Engineer: The target is a PrcB C-terminal domain-containing protein from Gammaproteobacteria: MKKTLRYLTLCALLPATPIQAGDFKVLQLQYIMPHEYPWVNVITTEADWGNFYYNELLPANGINCHFPTESPFEQDNPCLTGPPDVNFKTSQVIVGGLGLKPSSGFQAMVADVDTTQPADLVVNIIDGAPSDECILLPVISLEMMTLVVEKSDKPVKVNVQNATLHCETDGALSNY

The starting nanobody, numbered sequentially along its chain, is: EVQLVESGGGLVQAGGSLRLSCVASGITISNRPMAWYRQPPGNERDWVATILWGGTHYADSVKGRFTVSRDNAKNTLYLQMNSLEPEDTATYYCWDYKSKIWGQGTLVTVSS

Backbone model:
């Protein structure tokens, strides 16, 4: 089944959109890991979360946490703010990416996180590729997704489904 | 709600030692950037020490005499102060960089 991302403008509906937030939460990190190939890392402890952030993520982005030239009022120093808070008593973090993409216009989305499978926790990803008629920048791009999900002893399995993103006449793509 | 509560201050003779505690609630302090500051009477708050993931850092005036550490099981930040001098007299504050919350402070008085 081919998924085409389209908008419907809903004028006055109060019911919640069907976007399911109950099974996962997307964290926005300012930095990404520059992995060339698809990858996933499951982080289940505060110590491993700190290790990922300070010893992998920040250094991969050229940030070495040499303390400190500034007072406690230095507000934008990632070494002093740290990663987002996560409750590892009830939750775990799934961070990953689909690797390098050959152009602009690619968009990855989390379709759902399926906790009902007996063997695995399944993360379903839509890899949105731009259609042939899109006007694209010929630049390498990278994406990283970071999810907070319910803590589970199940191994994480990632399924990727391809979808085509259709452009309007000017090549604009919608965020979904 | 984030709260930081300092304790362990008091009167001590020059050359003596004190250990300050900062008990945190509403956050988990492990791997969290935190700091100690002090405010001498009639002066601005001065940075004393910071603990980061994997390292600690100190103001020049306290290097070699003060040690910042934490006990993750007790969710408590410590400042061990040795070889105290009268100029170390101040109210000492715990600081959480992420929430931007101060503790209420604990007074340290160093007599000659």
């Amino acid at each position: 089944m081919k998924k085409t991302l389209r908008y419907l403008t809903l004028c006055a509906l109060l019911p919640a959109t069907p976007i399911q937030a109950g099974d996962f939460k997307v964290l926005q990190l300012q930095y990404i890991m520059p992995h060339e190939y698809p990858w996933v890392n499951v982080i289940t402890t505060e110590a491993d979360w700190g290790n990922f952030y300070y010893n992998e993520l920040l250094p991969a982005n050229g940030i070495n946490c040499h303390f400190p030239t500034e007072s406690p009022f230095e507000q934008d120093n990632p070494c002093l703010t740290g990663p987002p808070d996560v409750n590892f008593k009830t939750s775990q973090v799934i961070v990953g990416g689909l690797g390098l993409k050959p152009s602009s216009g690619f968009q990855a989305m989390v379709a759902d996180v399926d906790t009902t499978q007996p063997a695995d926790l399944v993360v379903n990803i839509i890899d949105g590729a731009p259609s042939d008629e899109c006007i694209l920048l010929p630049v390498i791009s990278l994406e990283m997704m970071t999810l907070v999900v319910e803590k589970s002893d199940k191994p994480v399995k990632v399924n990727v489904q391809n979808a085509t993103l259709h452009c309007e006449t000017d090549g604009a793509l919608s965020n979904y | 709600e984030v709260q930081l509560v300092e304790s362990g201050g008091g009167l001590v003779q020059a050359g003596g030692s004190l250990r300050l505690s900062c008990v945190a609630s509403g956050i988990t302090i492990s791997n969290r950037p935190m700091a100690w500051y002090r405010q001498p009477p009639g002066n601005e708050r001065d940075w004393v020490a910071t603990i980061l993931w994997g390292g600690t850092h100190y103001a020049d005036s306290v290097k070699g005499r003060f040690t910042v550490s934490r006990d993750n099981a007790k969710n408590t930040l410590y400042l061990q102060m040795n070889s105290l001098e009268p100029e170390d007299t101040a109210t000492y504050y715990c600081w959480d960089y992420k929430s931007k919350i101060w503790g209420q402070g604990t007074l340290v008085t160093v007599s000659s």

All structures and effects here are computed, not measured by experiment.

Engineer: Does the first mutant, P33V with W53Y, cost us any predicted binding?

Analyst: Yes, predicted binding drops. In the starting binder, P33 in CDR1 rests on target L80, and W53 in CDR2 lies against the helical stretch of G50, N51, Y54 and N55. The mutant has no reliable placement, so I can't describe new contacts or divide the blame.

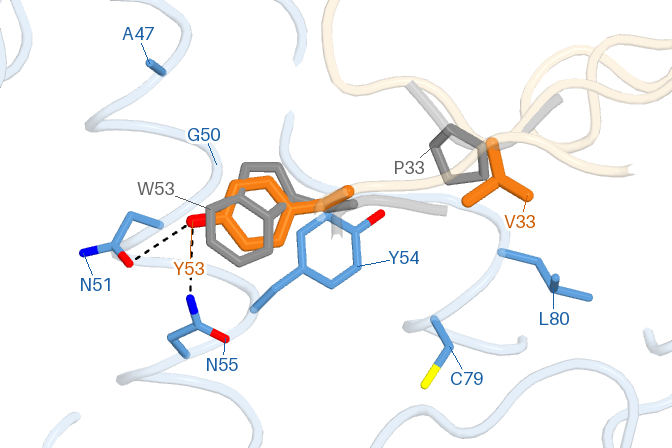
Binder swaps P33V and W53Y near target G50, N51, Y54 and L80, with old side chains gray, new ones orange and target residues blue. Here and below, any dashes link polar atoms that lie close in one sampled model; the discussion ignores those that don't recur across predictions.

Engineer: Compare P33I alone with the starting design: which is predicted to bind more tightly?

Analyst: The starting design, by far. Again the binder can't be placed with confidence. Isoleucine is also nonpolar, so I infer that proline's compact ring or its backbone restraint matters beside target L80.

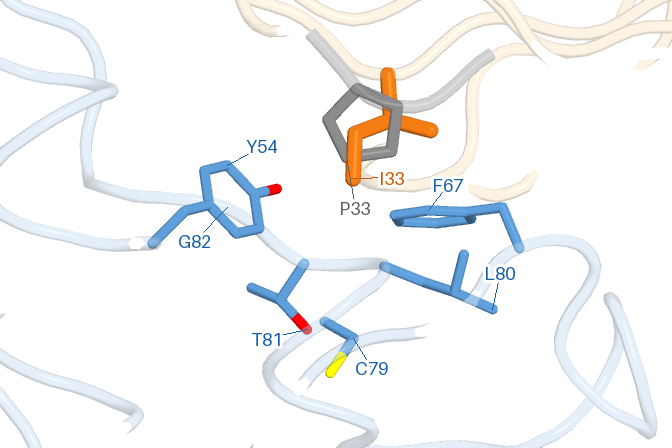
Binder swap P33I near target C79, L80 and G82.

Engineer: Any predicted penalty from Y97L?

Analyst: Yes, a large one. Y97 in CDR3 touches target P72 and L80, while leucine leaves the docking uncertain. A broad aromatic ring may fit that surface better than a shorter, branched chain.

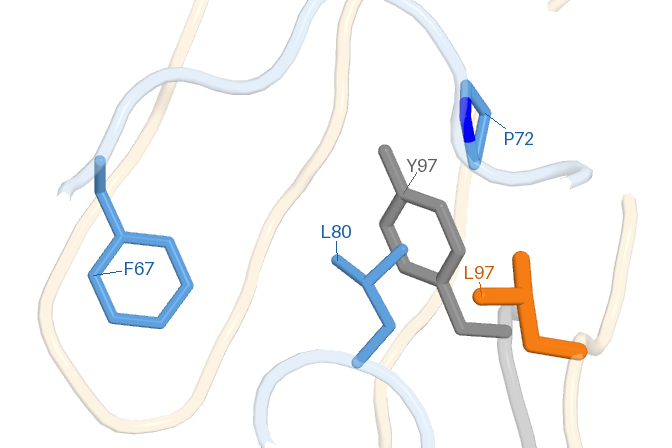
Binder swap Y97L near target F67, P72 and L80.

Engineer: Do N31I and G55Y together cost us anything?

Analyst: No, they gain predicted binding. Binder position 31 trades a hydrogen bond to the target's E46 backbone for packing against E46 and G50. Y55, replacing a glycine with no steady contact, hydrogen-bonds to target N55 and H66 and leans on C65 and H66. Elsewhere, binder S30 and L52 gain contacts while Y37 leaves target P72. Either swap could be helping, and both enter the best design so far.

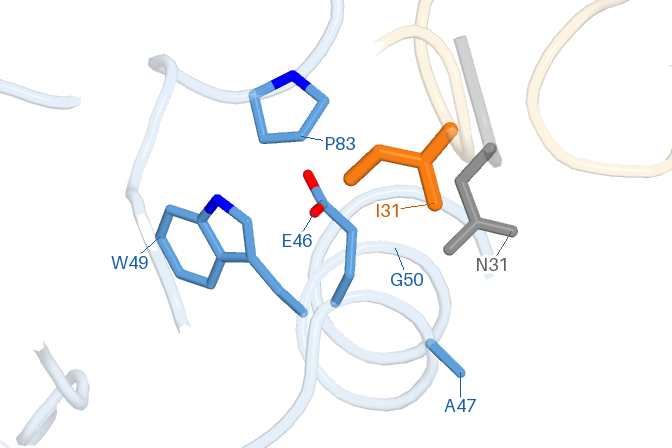
Binder swap N31I near target E46, G50 and P83.

Engineer: Which should bind more tightly, that design or its L52I mutant?

Analyst: The mutant, in the predictions, so I52 stays. This CDR2 side chain shifts from target C65 and C79 to Y54, C79 and L80, and binder T28 meets target E46. Branching nearer the backbone probably suits that hydrophobic patch.

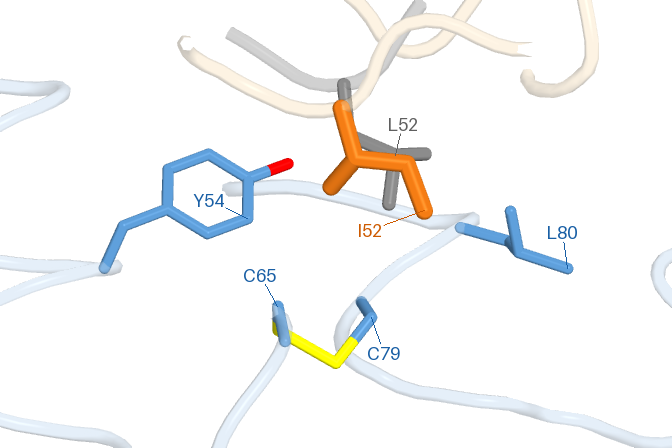
Binder swap L52I near target Y54, C65, C79 and L80.

Engineer: Is there a penalty for P33F with Y97K?

Analyst: Yes, a heavy predicted penalty. Both original residues touch target L80, and the mutant finds no dependable binding position. Extra bulk or a charge beside that leucine could be responsible.

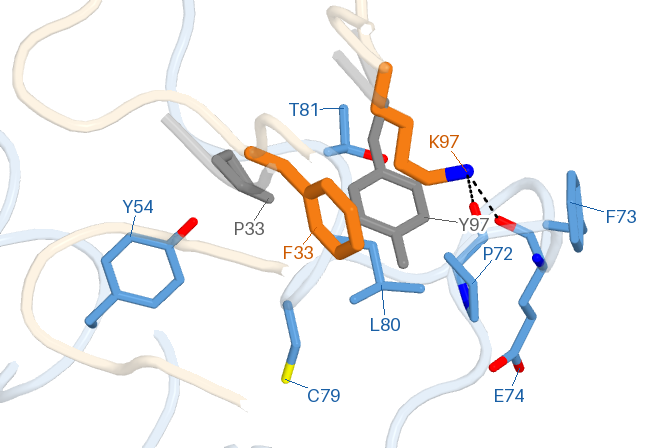
Binder swaps P33F and Y97K near target P72, C79 and L80.

Engineer: Do we give up binding with T28E and I52P?

Analyst: Yes, a great deal is predicted to go. T28 sat against target E46, which E28 only grazes, perhaps because like charges repel. P52 gives up isoleucine's snug fit and just brushes target C65 and C79, and it may also distort the loop. Their separate effects are unknown.

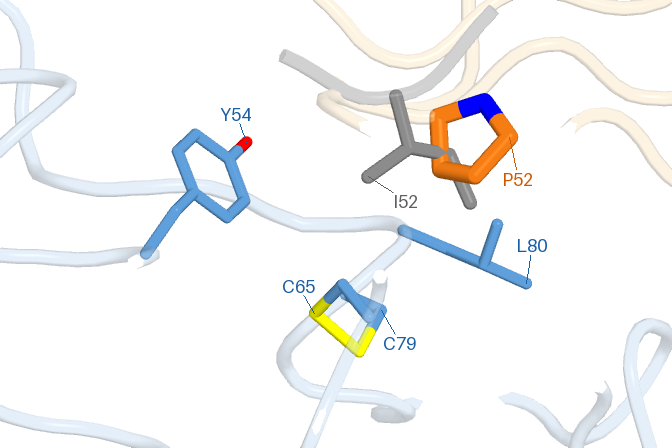
Binder swap I52P near target Y54, C79 and L80.

Engineer: How does S30I with R32Q compare with the best design so far?

Analyst: The mutant is predicted to bind less tightly. I30 covers target E46 and A47, where serine made only light contact. However, R32's salt bridge to target D85 becomes a neutral hydrogen bond, and I suspect that loss outweighs the added packing.

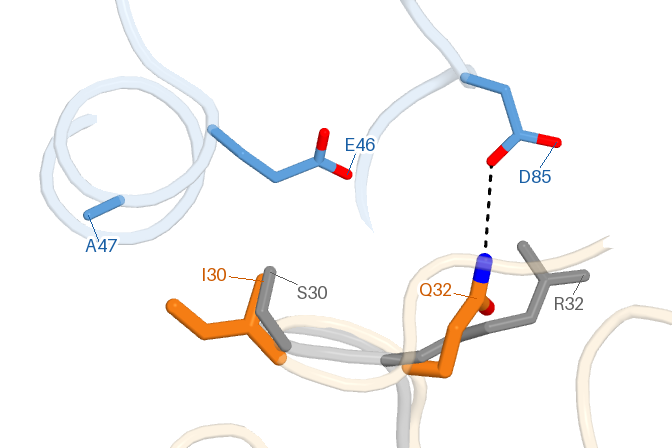
Binder swaps S30I and R32Q near target E46, A47 and D85.

Engineer: Any penalty from Y55I with Y97T?

Analyst: Yes, predicted binding falls. I55 still meets target C65 and H66, though its side chain cannot hydrogen-bond. T97 replaces ring packing against target L80 with a hydrogen bond to its backbone. Losing either aromatic ring could explain the result.

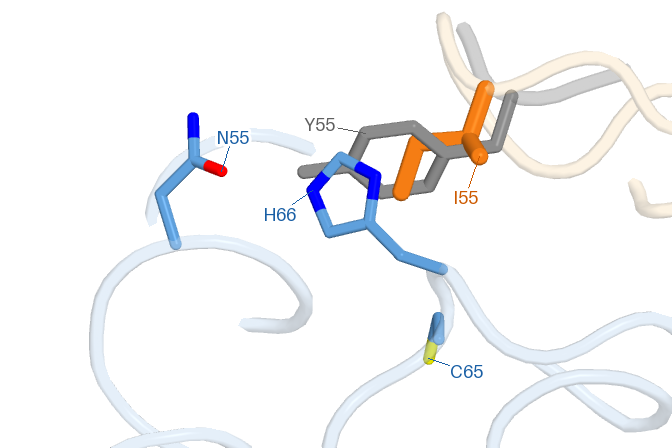
Binder swap Y55I near target N55, C65 and H66.

Engineer: Do W53F and G54V cost anything?

Analyst: No, predicted binding improves, and both join the best design so far. F53 lies against target G50, N51 and Y54, just as tryptophan did, and binder position 54 has no steady contact before or after. The contacts don't explain the gain, though ring fit or a stiffer CDR2 might.

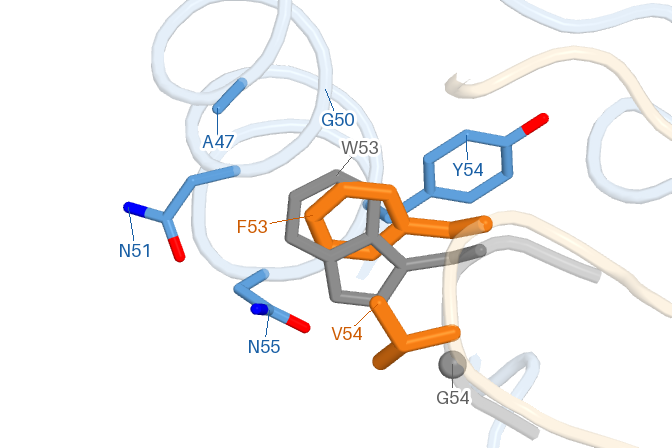
Binder swaps W53F and G54V near target G50, N51 and Y54.

Engineer: Which is tighter, that design or its mutant with H57N and K100R?

Analyst: Neither; they look equivalent in the predictions, so the swaps aren't kept. H57 hydrogen-bonds to the backbone of target C65 and F67 and rests against F67 and P68. N57 instead touches P68 and bonds to its backbone, which may compensate. R100 skims target Q75, where lysine had no steady contact.

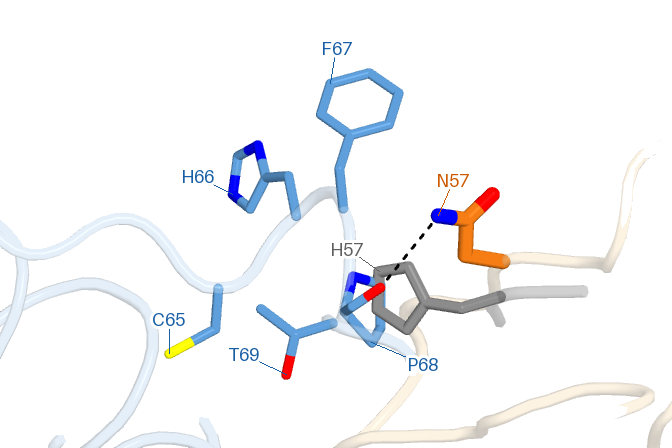
Binder swap H57N near target C65, F67 and P68.

Engineer: Is there any penalty from W95Y with S99N?

Analyst: None is predicted, and no bonus either, so we keep the previous design. Neither CDR3 position holds a steady target contact, with the old residues or the new.

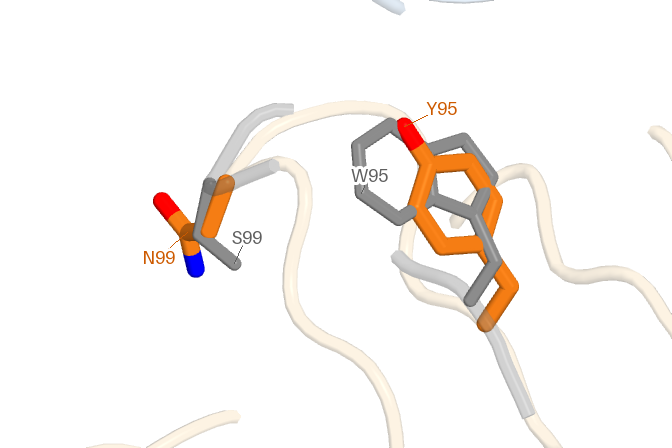
Binder swaps W95Y and S99N, with no target residue close enough to draw.

Engineer: Do I31N and F53G cost us binding?

Analyst: Yes, the predicted loss is large. I31 touches target E46, G50 and P83. Asparagine regains its bond to the E46 backbone and adds a backbone bond to Y54, but leaves P83. Glycine at binder position 53 removes the ring from the target helix and scarcely reaches Y54. Hydrogen bonds apparently don't make up for the lost packing.

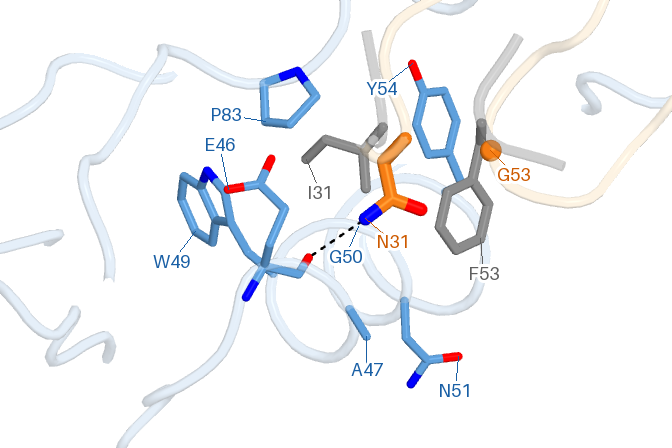
Binder swaps I31N and F53G near target E46, G50, Y54 and P83.

Engineer: And I31N with H57M, against the best design so far?

Analyst: The best design so far is predicted to be much tighter. N31 hydrogen-bonds to target E46 and touches P83, but loses G50. M57 lies against target P68 and T69 without histidine's bonds to the loop backbone. Both swaps could contribute, since I31N never appears alone.

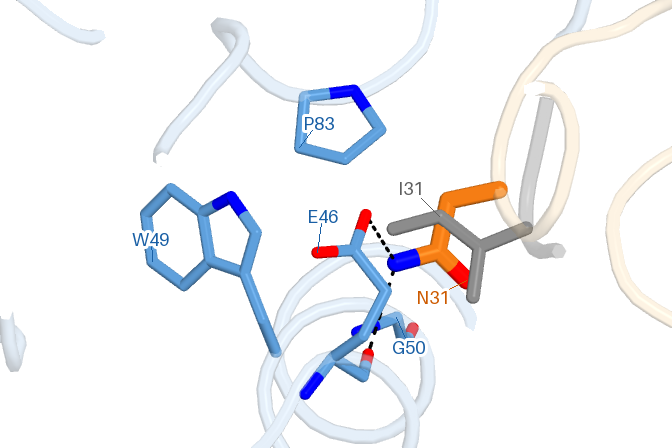
Binder swap I31N near target E46, G50 and P83.

Engineer: Any penalty from W95Y paired with K100R?

Analyst: No, predicted binding is about level, and neither swap is adopted. Binder position 95 still has no steady contact. R100 now touches and hydrogen-bonds to target Q75, which lysine didn't, but that seems to add little.

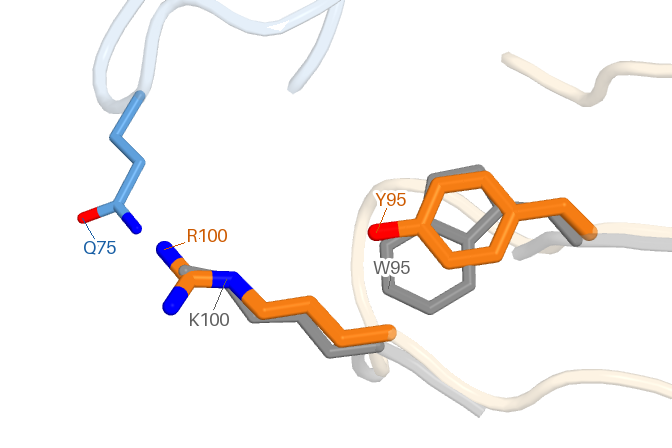
Binder swaps K100R and W95Y near target Q75.

Engineer: Does S30T with F53G cost anything?

Analyst: Yes, predicted binding falls sharply. T30 rests against target E46 instead of hydrogen-bonding to it, and G53 again leaves the helix almost uncovered. Binder Y37, W95 and W102 reach target P72 without rescuing it. Both F53G mutants fare badly, which suggests the ring matters, although each carries another swap.

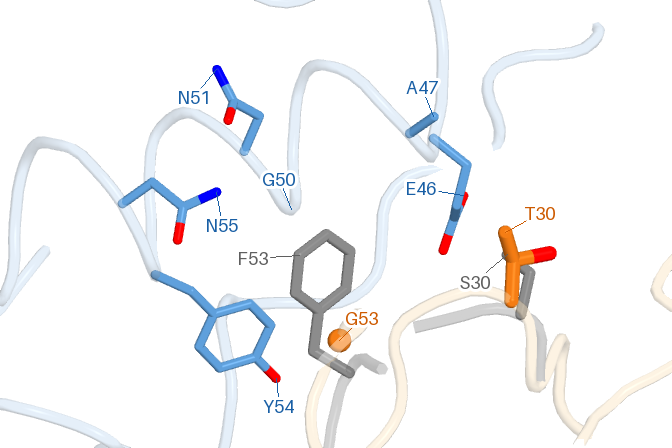
Binder swaps F53G and S30T near target E46, G50, N51 and Y54.

Engineer: Which design comes out best overall?

Analyst: The one carrying N31I, L52I, W53F, G54V and G55Y. Its modelled interface is confident, and it is predicted to bind far better than the start: EVQLVESGGGLVQAGGSLRLSCVASGITISIRPMAWYRQPPGNERDWVATIIFVYTHYADSVKGRFTVSRDNAKNTLYLQMNSLEPEDTATYYCWDYKSKIWGQGTLVTVSS

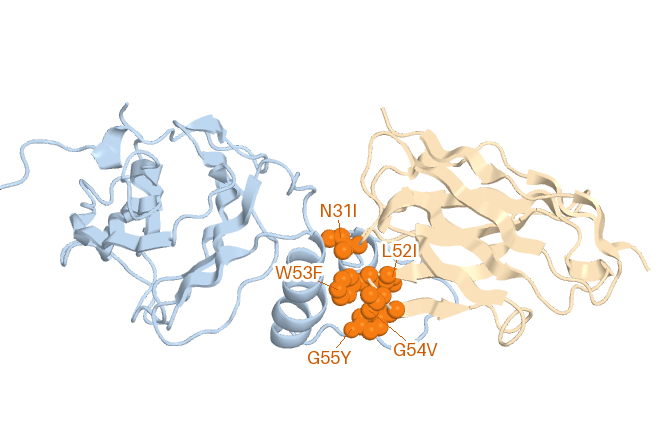
The final complex, with the target pale blue, the binder pale orange and side chains that differ from the start shown as orange spheres.

Engineer: What does this target want from a binder?

Analyst: The predictions favor a close nonpolar fit over the target's helix and the patch around L80. On the binder, that means isoleucine at 31 and 52, an aromatic ring at 53, proline at 33 and tyrosine at 97. Polar contacts surround these: S30 bonds to target E46, Y55 to N55 and H66, and H57 to the C65 and F67 backbone. Binder R32 and K98 supply positive charges for target D85, though K98 is never varied.

The predictions argue against replacing P33 or Y97. With less certainty, because the swaps come in pairs, they also disfavor glycine at 53, proline at 52, asparagine at 31, methionine at 57, a neutral residue at 32 and an acid facing target E46. The swaps tried at binder positions 95, 99 and 100 make little predicted difference.